The target is a CREG-like beta-barrel domain-containing protein from Peronosporaceae, and the sequence used may represent a single domain of it. Its binding site combines largely hydrophobic strand residues with the surrounding loops and short helices. The starting binder was a 71-residue minibinder that met this site mainly through its second helix.

Target sequence: MVHENVWATISTISVQFSGVPYGHTVSYSDGIGYSKKNSTGKLFFYITQLDATGADLSVNSTASVALTMAQEGIHACVMDVEDPTCWKLTMIGHIVPVSGTQRFDAEKALFSKHPQMKHWPPTHGFLPYVLDIDNIVLLDFYGGVKHVPVDEYYEIQL

Starting binder: GELSLAELADKVREALSRIDNTRLIIKFIRMLVAGAFFDDDDDDDDDDEDEENREFLQEMWDDFKEEGVVQ

In silico complex, binder last:
């Protein structure tokens, strides 16, 4: 079975719990369809301020996004999810609404990977958001922590 | 013979621990963000996605060889 893993855990600063770190499971997309040539490296989300995720971000857009090898399946991290052979990617920044000129591209990227989002209630105010990246950190096996320059991250084409 | 998708993915992941080349690390991260995860449990008809993922993994492996990181 081939998986296209286009979901992540984001951490926000909770309104409901007075600033406590709060984890949310979210869908995302970085490009139209599944062709890697269309990858942009931008993480788009589809968020309403009516849920906890959107409520938190409307007050403090600071967030982190976590991806892990463990998302490939229950057998992906053979030794353990904390084992160094199970890679972990953290991106830190601000999750903010996309600008008006970018909105159509963001929606195309989101709906091409998550077509069910088109059926989400239009009266609930779902909007595209994007992670404005400040830091990129990969924990890559026994080699320790790798920090990646954001400008170079965007310059790579797949 | 030719490596399976899972075998190729394992080799790429093992080689990643030895890499200090920023370009290759960033390429790996961009593949992760694009949703390219590799599972060799292929018992359905969705082979187009496996072929694209294999092409990306093979391209990374070739890049590792050009940089002298692996054989």
């Amino acid at each position: 079975m081939v998986h296209e893993n286009v979901w992540a855990t984001i951490s926000t600063i909770s309104v409901q719990f007075s600033g406590v770190p709060y984890g949310h499971t979210v869908s995302y997309s970085d490009g139209i369809g599944y062709s890697k040539k269309n990858s942009t490296g931008k993480l788009f989300f589809y968020i309403t301020q009516l849920d906890a995720t959107g409520a938190d971000l409307s007050v403090n857009s600071t967030a982190s996004v976590a991806l892990t090898m463990a998302q490939e399946g229950i057998h992906a991290c053979v030794m353990d999810v904390e084992d160094p052979t199970c890679w972990k990617l953290t991106m830190i920044g601000h999750i903010v609404p996309v600008s008006g000129t970018q909105r159509f591209d963001a929606e195309k990227a989101l709906f091409s990977k998550h077509p069910q989002m088109k059926h989400w209630p239009p009266t609930h105010g779902f909007l595209p958001y994007v992670l404005d990246i400040d830091n990129i950190v990969l924990l890559d096996f026994y080699g320790g922590v790798k920090h990646v320059p954001v400008d170079e991250y965007y310059e790579i084409q797949l | 013979g030719e490596l399976s998708l899972a075998e190729l993915a394992d080799k790429v992941r093992e080689a990643l621990s030895r890499i200090d080349n920023t370009r290759l690390i960033i390429k790996f991260i961009r593949m992760l963000v694009a949703g390219a995860f590799f599972d060799d449990d292929d018992d359905d008809d969705d082979d187009d996605e496996d072929e694209e993922n294999r092409e990306f993994l093979q391209e990374m492996w070739d890049d590792f060889k050009e940089e002298g990181v692996v054989q």

All structures and effects on binding described here were computed, not measured. Each trial changed the baseline, meaning the best binder so far, and was compared with it.

## Trial 1: L32V and F37Y

L32V with F37Y was predicted to be deleterious. Binder L32, in helix 2, and F37, in the following loop, had both rested against target W87. The variant could not be placed reliably, so its contacts offered no explanation.

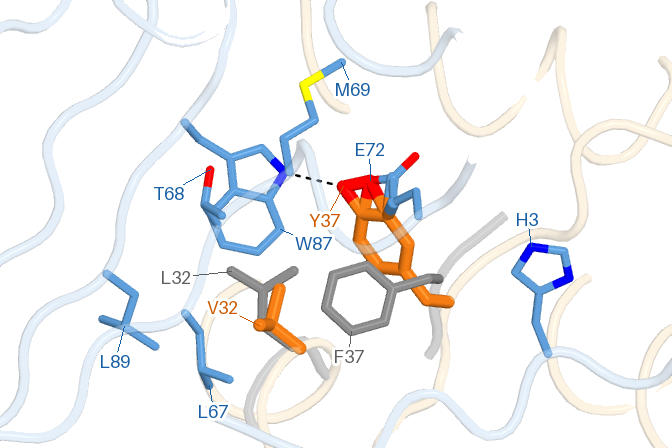
L32V and F37Y near target M69, E72 and W87, with old side chains in gray, new ones in orange and target residues in blue. Only one of the repeated predictions is pictured each time, with dashes for its possible hydrogen bonds; the discussion ignores those that don't recur across predictions.

## Trial 2: I25Q and L32M

Together, I25Q and L32M were predicted to be neutral, and the baseline stood. In helix 2, glutamine preserved the contact with target K146, while methionine kept target W87 and also reached L67. Losses nearby, including binder V33 against target M91, may have offset that gain.

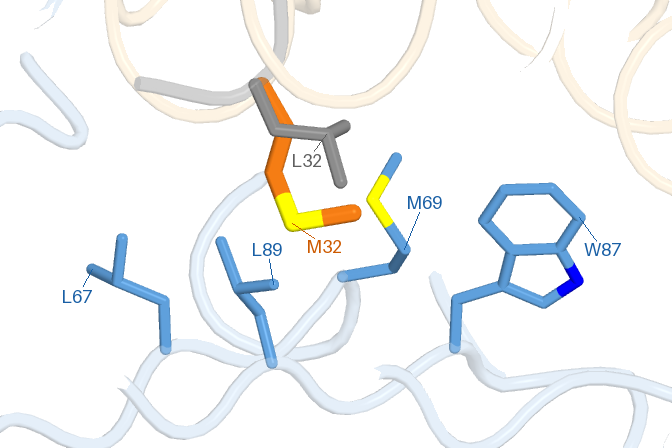
L32M with target L67, M69, W87 and L89.

## Trial 3: I26A and L32M

With I26A and L32M, predicted affinity was much higher, and both were carried forward. Binder I26, in helix 2, had touched target V148, E152, Y153 and I156; alanine retained only I156. Methionine stayed against target W87. Binder T22 gained a hydrogen bond to target E152, and binder I25 reached target V148. Removing bulk may have let the helix seat better, although neither change was tested alone.

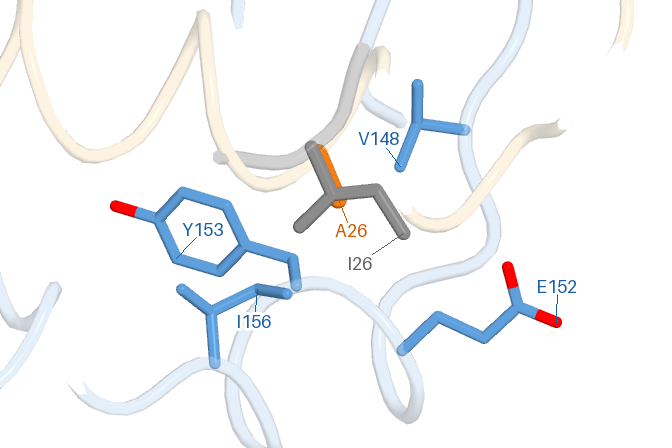
I26A with target V148, E152, Y153 and I156.

## Trial 4: A26R and F28A

The modelled interaction became much weaker with A26R and F28A. Binder A26 had lain against target I156, and F28 against target W87 and L138. No dependable pose emerged, so crowding by arginine and loss of the aromatic ring were only possible explanations.

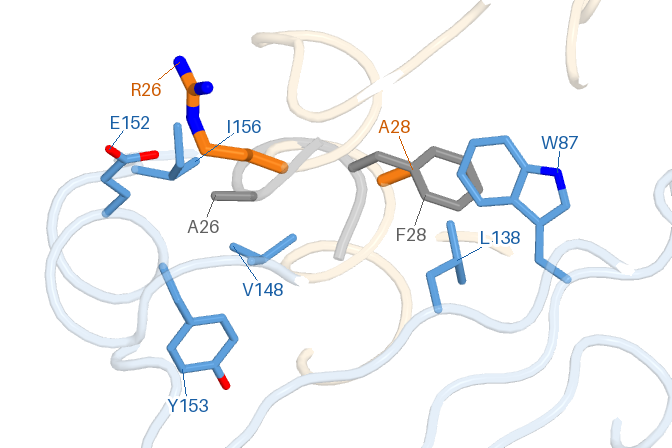
A26R and F28A near target W87, L138, E152 and I156.

## Trial 5: A36V

The predicted effect of A36V was positive, and it entered the baseline. In the loop after helix 2, alanine had only grazed target K36 and E72. Valine packed against that lysine, probably using the hydrocarbon stretch of its side chain, and binder F38 gained contact with target Q71.

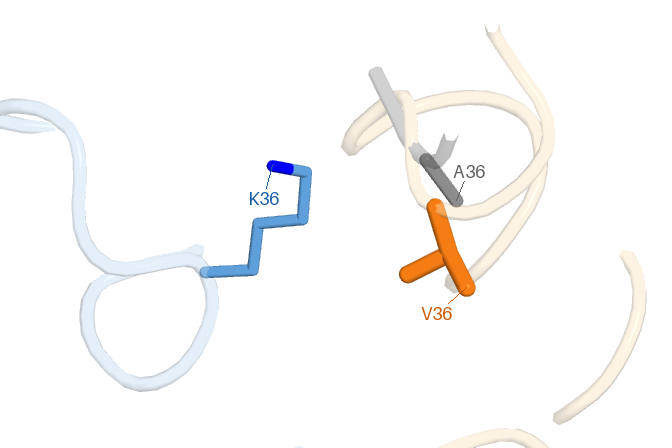
A36V beside target K36.

## Trial 6: L16Q and D40S

L16Q and D40S lowered predicted affinity. Binder L16, in helix 1, had brushed target L138 and K146, and loop residue D40 had brushed target V2. Neither replacement made a lasting contact, and binder R23 lost its backbone hydrogen bond to target E152. The polar glutamine may have disturbed the binder's own packing.

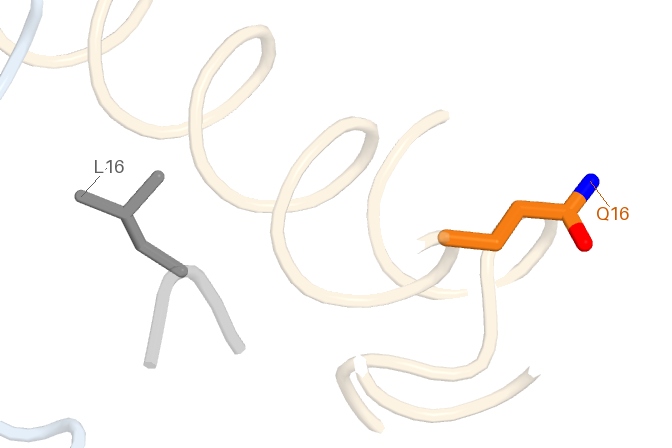
L16Q, with the old binder laid onto the new pose and no target residue near enough to draw.

## Trial 7: E14P and E52N

The pair E14P and E52N was predicted to be strongly deleterious. Binder E52, in helix 3, had hydrogen-bonded to target S35 and the backbone of K36, and the shorter asparagine kept neither bond. Binder E49 also lost its salt bridge to target K36. Position 14 had no steady target contact before or after, but proline could have disrupted helix 1.

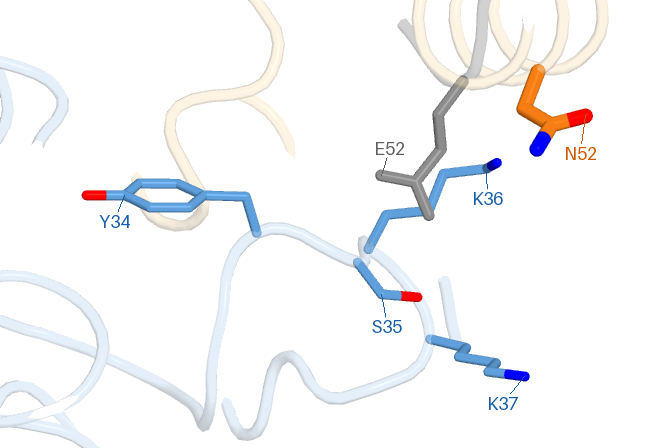
E52N near target Y34, S35, K36 and K37.

## Trial 8: I25M and I29A

For I25M with I29A, the predicted effect was negative. Methionine held target K146 but lost V148. Binder I29, midway along helix 2, had contacted target L89, I136, L138, V148 and Y153, whereas alanine reached only L89 and Y153. Thinning the hydrophobic packing at both positions together may have been costly.

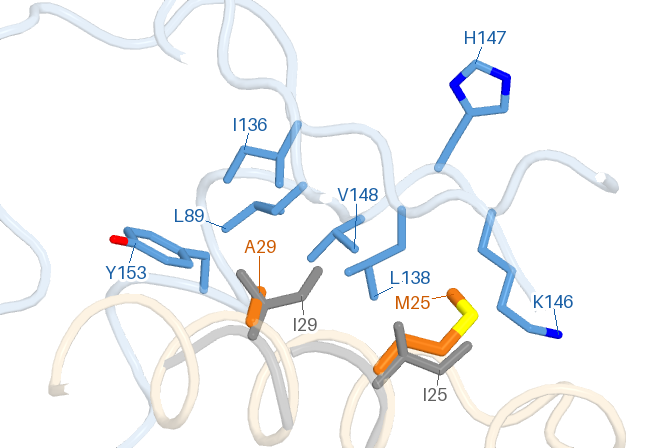
I25M and I29A with target L89, L138, K146, V148 and Y153.

## Trial 9: N53Q and F56W

N53Q and F56W, both in helix 3, weakened the modelled interaction. Glutamine lost the asparagine's hydrogen bond to target K36, and tryptophan kept target K36 and L158 but gave up K37. The larger side chains perhaps fitted this edge of the site less well.

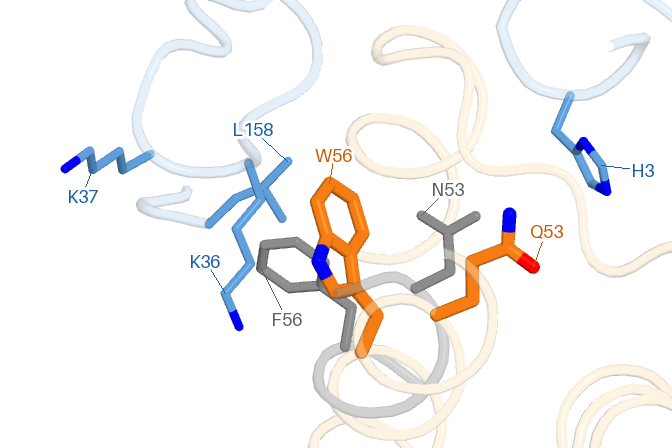
N53Q and F56W with target K36, K37 and L158.

## Trial 10: I19V and I29A

Combining I19V with I29A was predicted to be beneficial, and this variant became the baseline. Valine, in the loop before helix 2, preserved the backbone hydrogen bond to target K146, while alanine kept only target V148 and Y153. In helix 1, binder R13 traded its salt bridge with target E72 for a hydrogen bond to the T85 backbone, and binder E14 gained one to target Y142.

Smaller side chains may have allowed this repositioning. Since I29A had also appeared in the unfavorable trial 8, its value seemed to depend on the accompanying change.

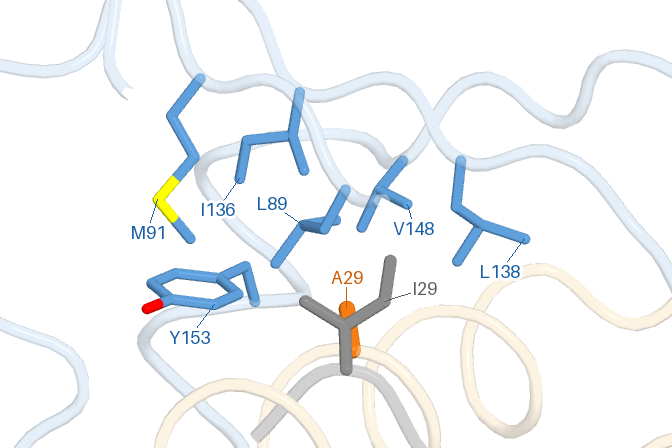
I29A with target L89, I136, L138, V148 and Y153.

## Trial 11: S17A

S17A left predicted affinity essentially unchanged and was not adopted. Serine, in helix 1, had hydrogen-bonded to the backbone of target F141. Alanine still packed against target D140 and Y142 and bonded through its backbone to target K146, suggesting that the hydroxyl was dispensable.

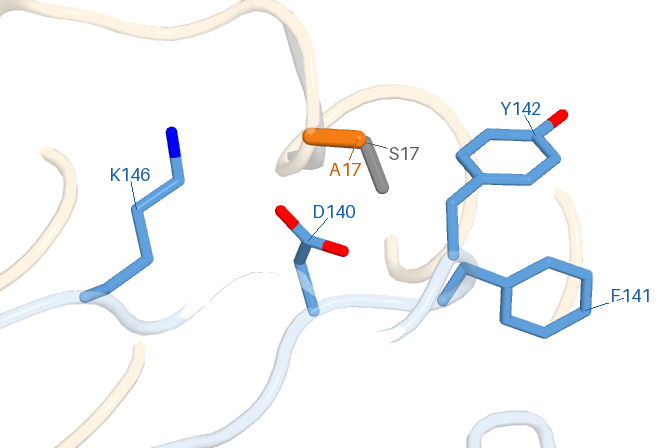
S17A with target D140, F141, Y142 and K146.

## Trial 12: R13A and L16Q

Predicted affinity was far lower with R13A and L16Q. Binder R13 had bonded to target T85 and lain against W87 and F141; alanine touched only P84. Glutamine formed hydrogen bonds to target P84 and W87, but the pose shifted and binder E14 left target F141 and Y142. The arginine may have anchored helix 1, though L16Q, shared with the unfavorable trial 6, could also have been responsible.

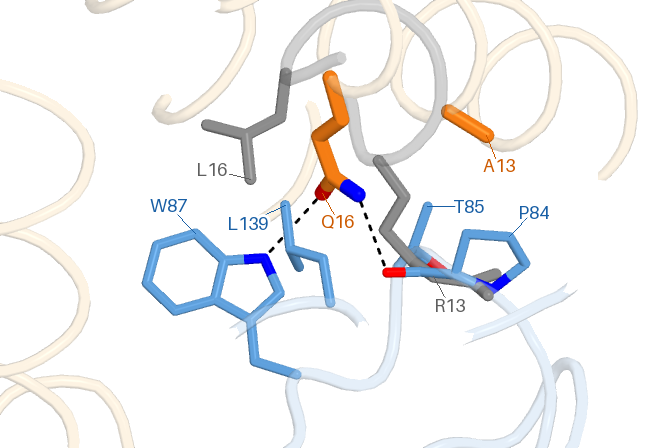
R13A and L16Q near target P84, T85 and W87, with the old binder laid onto the new pose.

## Trial 13: A26S and D40Y

A26S and D40Y had a negative predicted effect. Serine kept target E152 and added I156, while tyrosine lost the aspartate's faint contact with target H3. Farther away, binder R13 and E14 lost their hydrogen bonds to target T85 and Y142, which the local contacts did not explain.

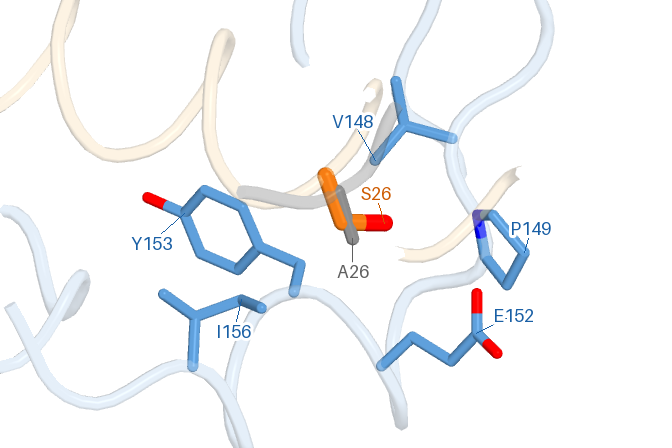
A26S with target E152, Y153 and I156.

## Trial 14: F38N

F38N was predicted to be neutral and was set aside. In this loop, phenylalanine had packed against target Q71, E72 and W87. Asparagine touched target E4 and E72 and made a backbone hydrogen bond to the latter, so polar contacts apparently could replace the ring.

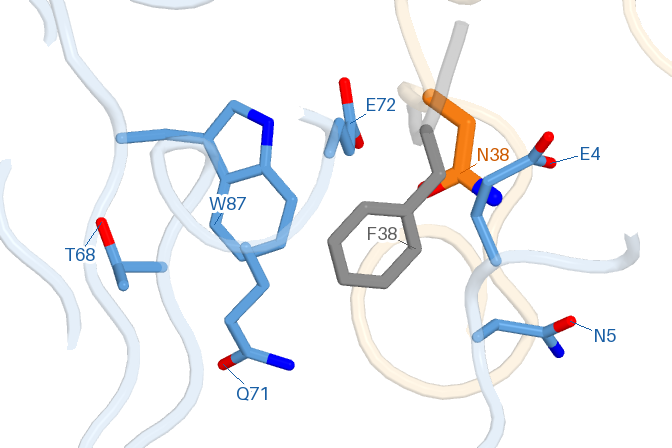
F38N with target E4, Q71, E72 and W87.

## Trial 15: D39W and E55F

The modelled interaction was about as strong with D39W and E55F, and the baseline remained. Loop residue D39 had bonded through its backbone to target E72, and tryptophan also bonded to that residue and packed against it. In helix 3, binder E55 had scarcely met target K37, and phenylalanine found no steady partner. The added aromatic surface seemed to contribute little.

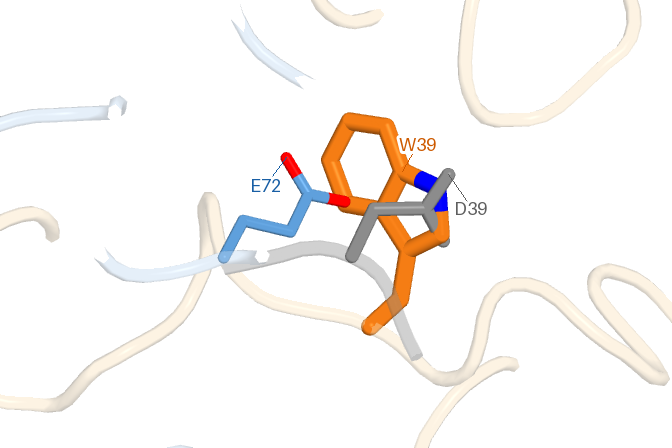
D39W beside target E72.

## Trial 16: F28W and D43E

F28W with D43E was predicted to be deleterious. Tryptophan packed more firmly on target L138 than phenylalanine had, while the loop glutamate lost a marginal contact with target M1. Binder A29 lost target V148 and Y153, and binder M32 lost target L89. The larger ring may have levered helix 2 away from these residues.

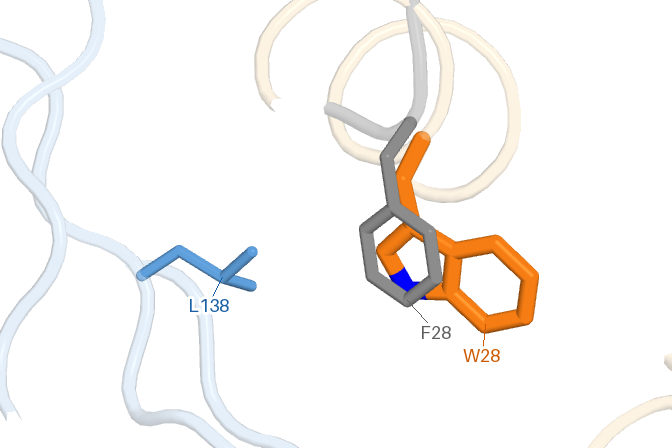
F28W beside target L138.

## Trial 17: R30Y

R30Y gave a lower predicted affinity. Binder R30, in helix 2, had hydrogen-bonded to the backbones of target S39, Y153 and I156. Tyrosine kept similar packing but bonded only along the target's S39, T40 and G41 backbone. Arginine's branched, charged head was probably better suited to bridging separate segments of the target.

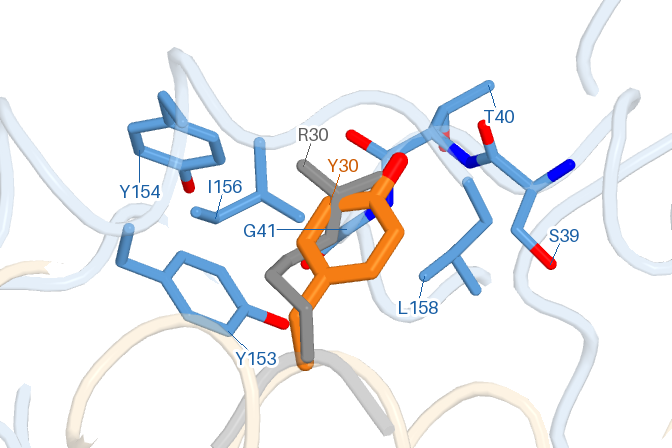
R30Y with target S39, T40, G41, Y153 and I156.

## What the predictions favor

The best design came from trial 10. It carried I19V, I26A, I29A, L32M and A36V, had a confidently modelled interface, and was predicted to bind much more strongly than the starting binder.

Final binder: GELSLAELADKVREALSRVDNTRLIAKFARMMVAGVFFDDDDDDDDDDEDEENREFLQEMWDDFKEEGVVQ

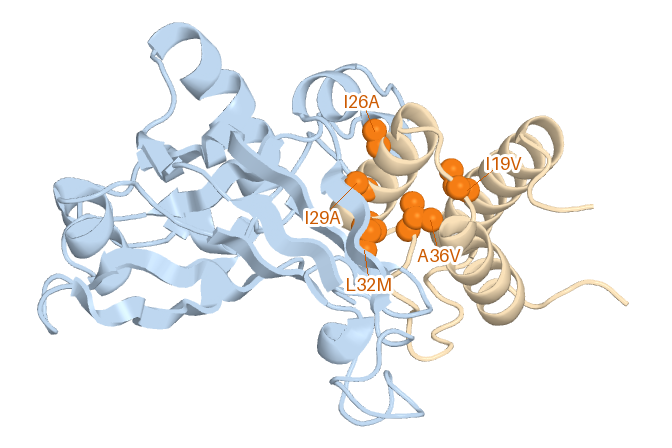
The final complex, with the target in pale blue, the binder in pale orange and side chains that differ from the start as orange spheres.

The predictions favor a binder whose helix 2 presents small side chains toward target V148, E152 and Y153: alanine at 26, and at 29 when paired with V19. Hydrophobic M32 covered target W87, L89 and L138, and binder V33 met target L43 and M91. Single changes supported arginine at binder position 30, bridging target backbone groups, and valine at 36, against target K36.

At the flanks, the models favor keeping binder R13 and E14 against target T85, F141 and Y142, and binder E49, E52, N53 and F56 around target K36. Binder positions 17, 38, 39 and 55 tolerated the substitutions tried. The changes to avoid, on evidence from paired changes only, include added bulk at binder positions 26, 28, 53 and 56, glutamine at 16, proline in helix 1, and loss of the hydrogen-bonding side chains of R13 and E52.